# Fitting a helical minibinder to a DUF2796 sheet

A methionine lies exposed on a stretch of beta sheet, its greasy side chain surrounded by valines, a leucine, an arginine and several glutamates. That patch belongs to our target, a DUF2796 domain-containing protein from Thauera terpenica. Every structure and outcome here came from computer prediction, and none was measured.

The target sequence, possibly one domain of the protein: MAGGLASASPVHADAAHEHGVAVLRVVSEGATLMIEFVSPLDNLVGFEHAPRTDAQRTAMGAAQARLRDAAALLQLSAEAECVLQEVVLESPWLQGARDEHDRGQDHDHDVSPDHEHASAPSAAHAEMVALYHYECAAPHKLERLHTRLFDAFPRLHEVRAQSATAKGQGAATLKPATPYLYW

The 65-residue starting binder: RSAIFLKIDEKFLRLISSLLARFKKAAKKGDDDDDATAELLRLIQMLIRFYIRIARRYRRRRRRR

Structure prediction before any mutation:
């Protein structure tokens, strides 16, 4: 089975073309837990283009705020005592120049975005990526993740989840009625 | 402050190393676990991307203050 694979393809966009479907990836080692959520923008805000109206810009900002509220969105085993360290959001049209230190100071608001020299647009850049870093005081007590993603984003109806933890590698398809990932 | 960045590096490297070891083991077997091997690769790629984003943000905060 070795070789024979073509050059590695970027995979983080493979769910982008499916309405109502997103991806959730969970990795842990020792006290460190990393979670990635990837979704087409349509599932989060109802469109997949640059926001053109104030309503669309507001919807994008609301989605960003919901994603940054990790405690409301991703419920881990309380006994594991996991503490959120960092949230990183990536999308082509993030709203709110006052994103704390992630980009606000670097952009200096309205003046010269670092991206004004965009020479090659990404073909499938109509998605949101949210990255979460936790440190857990009792990581051996991590047993599951209860996602509230379906409550936060009603357009989602399926989340394809995968995990790699000390207990092994797993995969599950989450639905609004079964929003739990076990490991 | 430099110690904070080095601590983040160590944690990410441990995670990546752990997944790389699993990936090497799965790829060496060369059986019908191609899906599991591909998933491990995706997780490794995700960790690398995650690390790069955090490292860039940390360095911007230091330089801007």

The binder laid two helices across the site, around the target's Met34. Each variant was built on the running best and compared with it. Headings name binder residues.

## 1. Leu19 and Met46

With phenylalanine in place of Leu19 and glycine in place of Met46, predicted binding weakened. Leu19, in the first helix, had touched target Val27, while Met46, in the second, had covered target Arg25, Val27 and Glu36. The variant could not be placed reliably. Glycine removes packing and destabilizes helices, but the bulky ring may also have hurt.

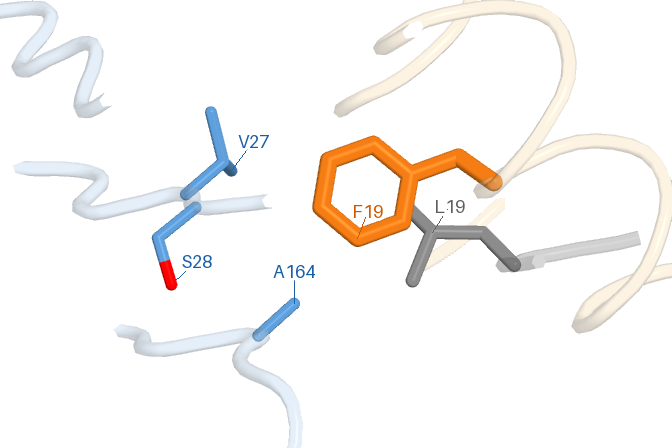
Phenylalanine in place of Leu19 near target Val27, Ser28 and Ala164, with the old side chain gray, the new one orange and target residues blue. In every panel, a dashed line is a polar contact in that particular model; the text goes by what most predictions agree on, which may be fewer bonds.

## 2. Leu43

Methionine in place of Leu43 left the design a stronger predicted binder and became the running best. This second-helix position kept its contacts with target Arg25 and Val27 and added Gln162, Ser163 and Ala164. The longer, unbranched chain apparently bridged the two strands. Nearby, binder Glu39 traded a hydrogen bond to target Gln162 for a salt bridge with Arg25.

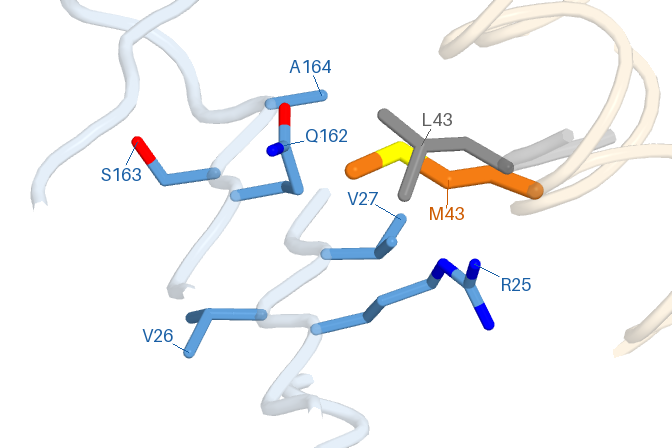
Methionine in place of Leu43, among target Arg25, Val27 and Gln162 to Ala164.

## 3. Lys7

Tyrosine in place of Lys7 likely made binding neither tighter nor looser, and was not kept. Neither side chain at this loop position made lasting contact with the target.

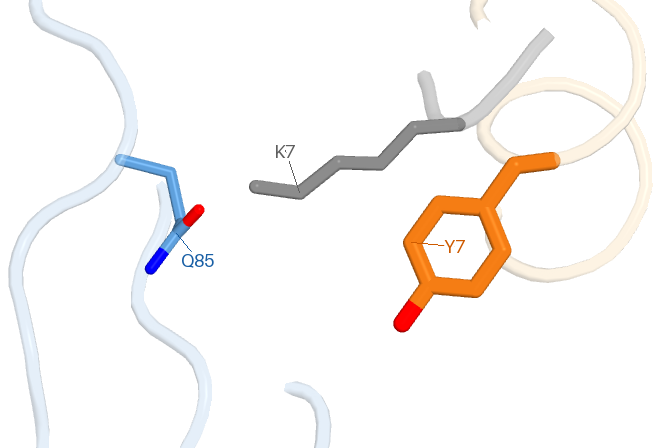
Tyrosine in place of Lys7, with target Gln85.

## 4. Lys11 and Met43

If tyrosine took the place of Lys11 and threonine that of Met43, binding would probably be badly compromised. Lys11, in the first helix, had formed a salt bridge with target Glu135, which tyrosine cannot do. Threonine looks too short to match methionine's reach. No dependable complex emerged, and either mutation could be responsible.

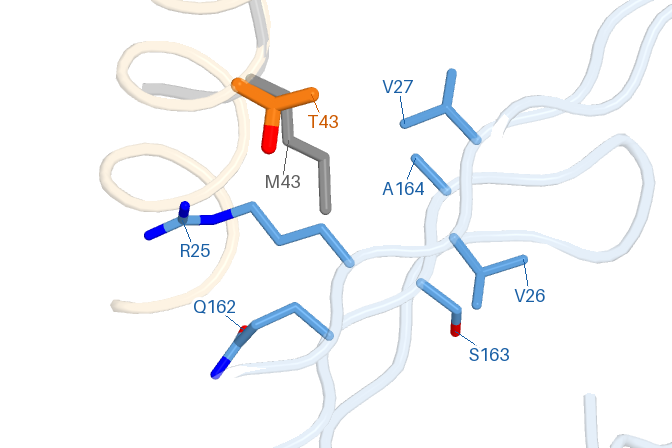
Threonine in place of Met43, overlaid on the earlier complex near target Arg25, Val27 and Ala164.

## 5. Phe50 and Arg53

With asparagine in place of both Phe50 and Arg53, computed binding weakened. These second-helix residues had supplied a hydrophobic contact with target Leu131 and a salt bridge to target Glu90. Short, neutral asparagine is a poor substitute in either role, and the binder's position became uncertain.

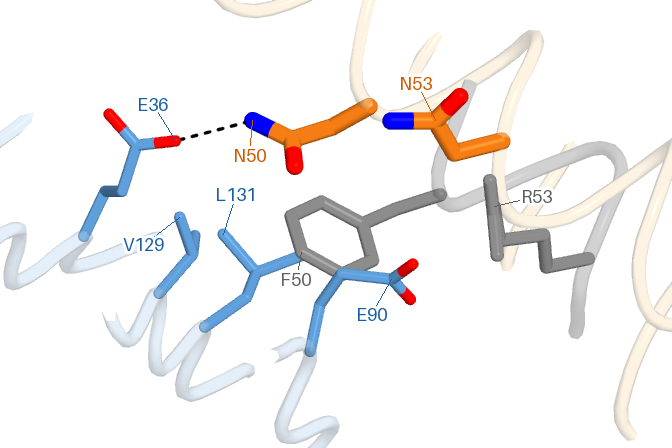
Asparagine in place of Phe50 and Arg53, near target Glu90 and Leu131.

## 6. Leu15 and Met43

Glutamate in place of Leu15, together with phenylalanine in place of Met43, left a much weaker predicted binder with no clear placement. Leu15 had rested on target Val27, Ser28, Glu29, Thr32 and Met34. An acid there would probably be partly buried beside another acid, while a rigid ring at 43 may not fit methionine's space.

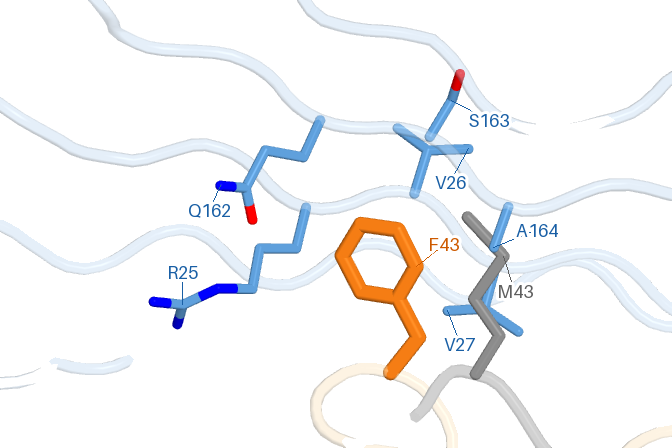
Phenylalanine in place of Met43, near target Arg25, Val27 and Gln162 to Ala164.

## 7. Leu40

Lysine in place of Leu40 likely made the binder far looser than the running best. The leucine, early in the second helix, had leaned against target Gln169, and without it no convincing complex formed. Perhaps this spot is too sheltered from water for a charge.

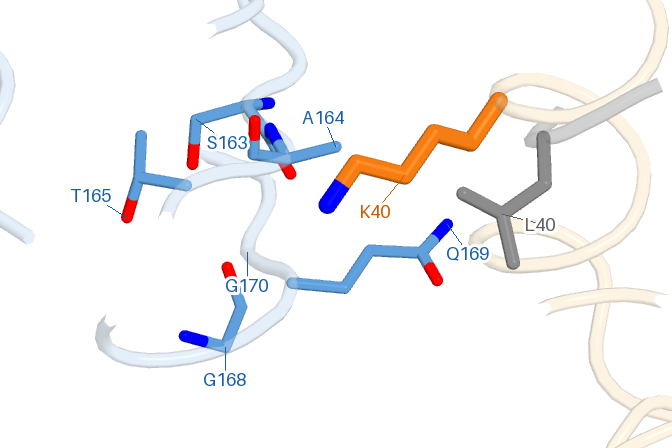
Lysine in place of Leu40, overlaid on the earlier complex near target Ala164 and Gln169.

## 8. Leu40 again

If histidine stood in place of Leu40, binding would probably be severely compromised. The binder again found no reliable position. Histidine is usually neutral, so charge seems only part of the story. Leucine's shape and greasiness may matter both against target Gln169 and within the binder's own fold.

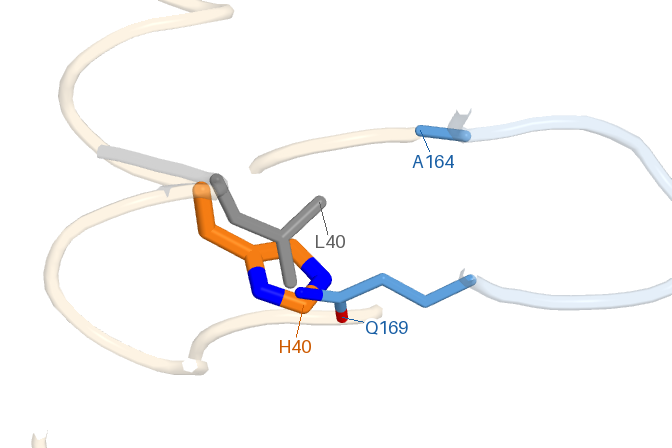
Histidine in place of Leu40, beside target Ala164 and Gln169.

## 9. Glu39 and Phe50

With alanine in place of Glu39 and tyrosine in place of Phe50, predicted binding improved greatly, giving a new running best. Phenylalanine had touched only target Leu131. Tyrosine also reached Met34, Val88 and His133, and formed hydrogen bonds with Glu86 and His133. A ring tipped with a hydroxyl plausibly suits this greasy patch with its polar rim.

Ala39 gave up the salt bridge to target Arg25 but stayed against Gln162. Binder Phe12 and Met46 also gained contacts, with target Thr32 and Met34 respectively. The tyrosine is the tempting explanation, but neither mutation was tested alone.

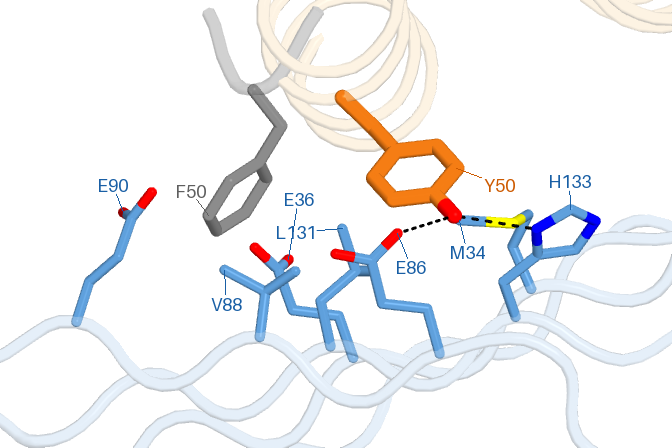
Tyrosine in place of Phe50, among target Met34, Glu86, Val88, Leu131 and His133.

## 10. Arg22

Asparagine in place of Arg22 left a weaker predicted binder. From the first helix, arginine had hydrogen-bonded to the backbone of Thr165 in a target loop. Asparagine, presumably too short, held nothing steadily. The binder shifted, and although its Tyr50 and Ile54 now lay against target Glu86, the tyrosine's hydrogen bond to that residue was lost.

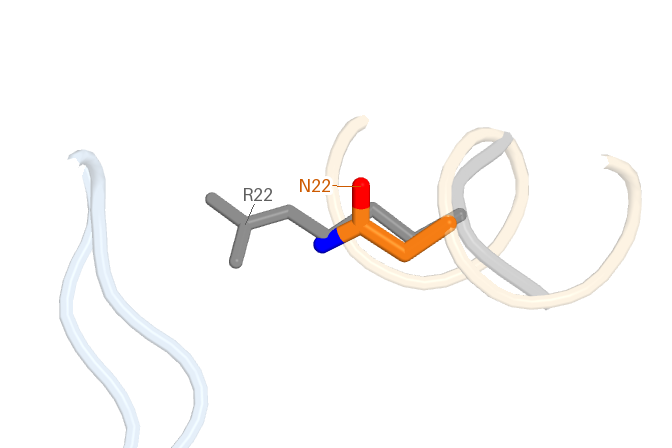
Asparagine in place of Arg22, with the old binder overlaid on the new complex and no target residue close enough to draw.

## 11. Leu15

Methionine in place of Leu15 likely made the binder tighter, and was carried forward. In the running best, this first-helix leucine had touched target Val27, Ser28 and Glu29. Methionine exchanged Ser28 for Thr32, while binder Ser18 stopped packing against Glu29. A flexible chain may settle better here, though these small changes do not clearly explain the gain.

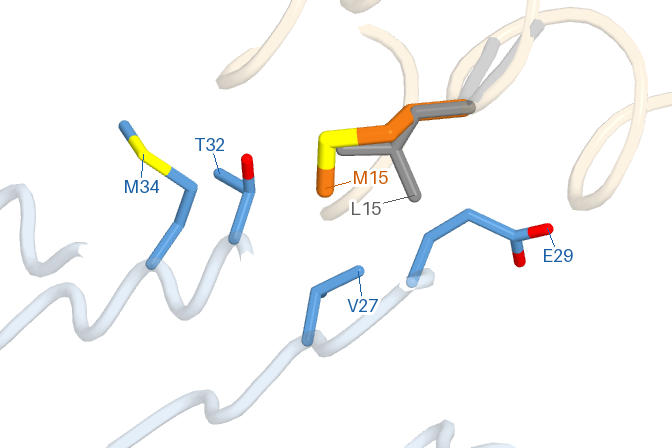
Methionine in place of Leu15 near target Val27, Glu29, Thr32 and Met34, with the old binder overlaid on the new complex.

## 12. Phe12, Ser18, Asp34 and Asp35

If tyrosine replaced Phe12, Ser18 and Asp35, and tryptophan replaced Asp34, binding would probably be compromised. Phe12 had sat against target Thr32, Met34 and His133, but Tyr12 only grazed the last two. Tyr18 traded serine's hydrogen bond to target Glu29 for one to the Thr165 backbone, and binder Arg22 lost its own bond there, suggesting competition. Tyr35 gave up a hydrogen bond to target His12, and position 34 remained out of contact.

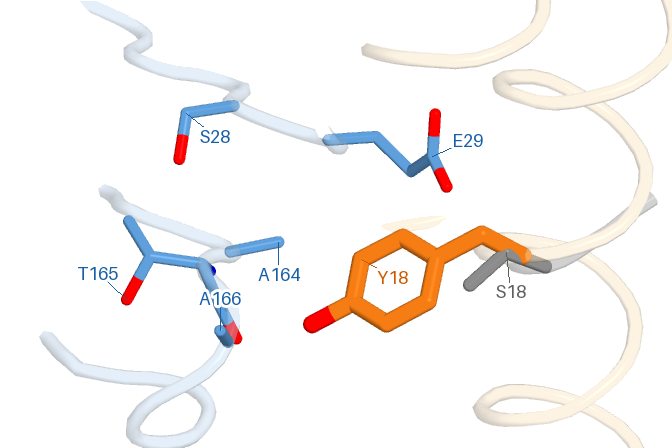
Tyrosine in place of Ser18, near target Glu29 and Thr165.

## 13. Leu40, Met43, Tyr50 and Arg57

With threonine in place of Leu40, glutamate for Met43, leucine for Tyr50 and lysine for Arg57, modelled binding weakened sharply and no trustworthy arrangement remained. Two hydrophobic side chains had turned polar, and leucine could not supply tyrosine's hydrogen bonds. Lysine at least kept the charge with which Arg57 had paired with target Glu86. The individual effects cannot be separated.

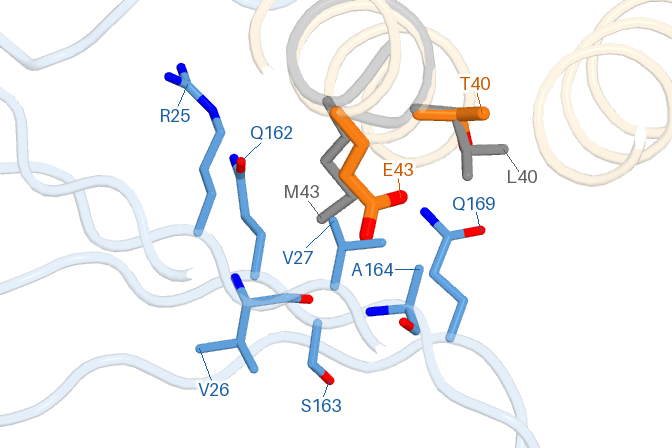
Glutamate in place of Met43 and threonine in place of Leu40, overlaid on the earlier complex near target Arg25, Val27 and Gln169.

## 14. Ser18 and Ala55

Threonine in place of Ser18 and glutamate in place of Ala55 left an about equally good predicted binder, and were not kept. Threonine's hydroxyl preserved the hydrogen bond to target Glu29. Position 55, in the second helix, stayed clear of the target.

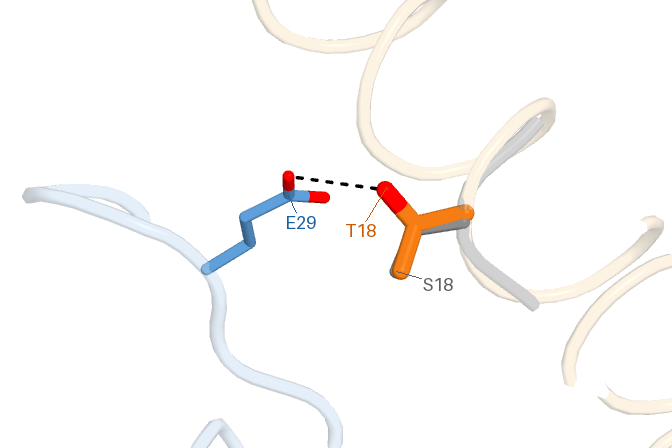
Threonine in place of Ser18, beside target Glu29.

## 15. Arg14, Leu40, Arg60 and Arg61

Tyrosine in place of Arg14, glutamate for both Leu40 and Arg60, and lysine for Arg61 likely made the binder much looser. Its placement became unreliable. Arg14 had only brushed target Glu29, and the other two arginines had no steady partners. Given the single mutations at Leu40, losing that leucine is the chief suspect.

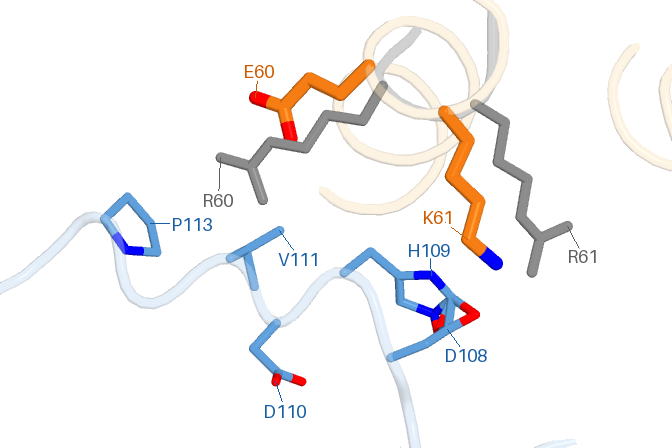
Glutamate in place of Arg60 and lysine in place of Arg61, overlaid on the earlier complex near target Asp108 to Val111 and Pro113.

## 16. Met43

If arginine were put in place of Met43, binding would probably be heavily compromised. No credible complex was found. Arginine has the length, but it would bring a positive charge to where methionine had nestled against target Val27 and Ala164, right beside the positive Arg25.

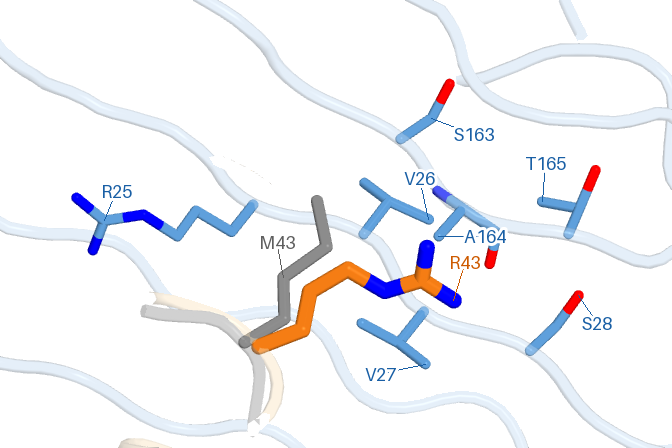
Arginine in place of Met43, overlaid on the earlier complex near target Arg25, Val27 and Ala164.

## 17. Phe12, Ala38, Leu47 and Ala55

With leucine in place of both Phe12 and Ala55, arginine for Ala38 and valine for Leu47, predicted binding improved, and all four were kept. The mutated positions themselves do not explain it. Leu12 only skimmed target Thr32 and Met34, Val47 lost leucine's contact with Met34, and Arg38 and Leu55 held nothing steadily.

Elsewhere, binder Ile8 gained a contact with target His133, Met15 with Met34, and Arg22 with Ala164. Smaller side chains at 12 and 47 may have let their neighbors settle closer.

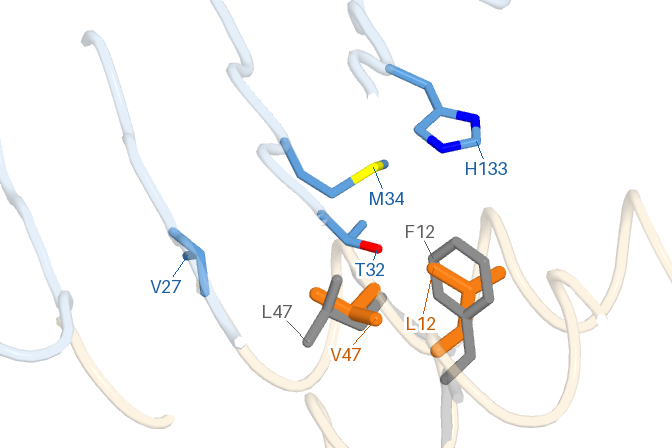
Leucine in place of Phe12 and valine in place of Leu47, near target Val27, Thr32, Met34 and His133.

## What this target wants

Variant 17 was the best overall, with a confidently modelled interface and far better predicted binding than the start. It combined the mutations of variants 2, 9, 11 and 17.

The final sequence: RSAIFLKIDEKLLRMISSLLARFKKAAKKGDDDDDATRALLRMIQMVIRYYIRILRRYRRRRRRR

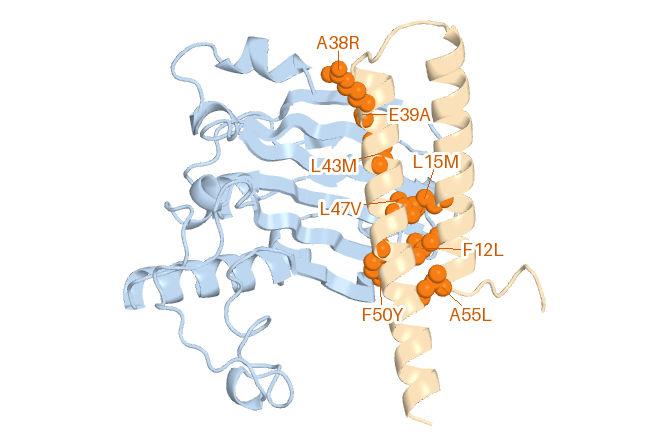
The final complex, with the target pale blue, the binder pale orange and side chains that differ from the start as orange spheres.

The predictions favor a hydrophobic center on the binder. Methionine at 43 spans target Val27 and the Gln162 to Ala164 strand, methionine at 15 reaches from Val27 to Met34, and leucine at 40 rests on Gln169. Binder Leu19 and Met46 fill out this surface. Tyrosine at 50, which arrived alongside Ala39, covers target Met34 and Leu131 while hydrogen-bonding to Glu86 and His133.

Around the edge, they favor a long arginine at 22 to reach the target's Thr165 backbone, and accept serine or threonine at 18 opposite Glu29. The modelled interface also pairs binder Lys11 with target Glu135, Arg49 with Glu36, and Arg53 and Arg57 with Glu86, although none of these salt bridges was tested alone.

Above all, the predictions argue against polar or charged residues at 40, arginine at 43 and shortening Arg22 to asparagine. Positions away from the interface, such as 7 and 55, appear much more forgiving.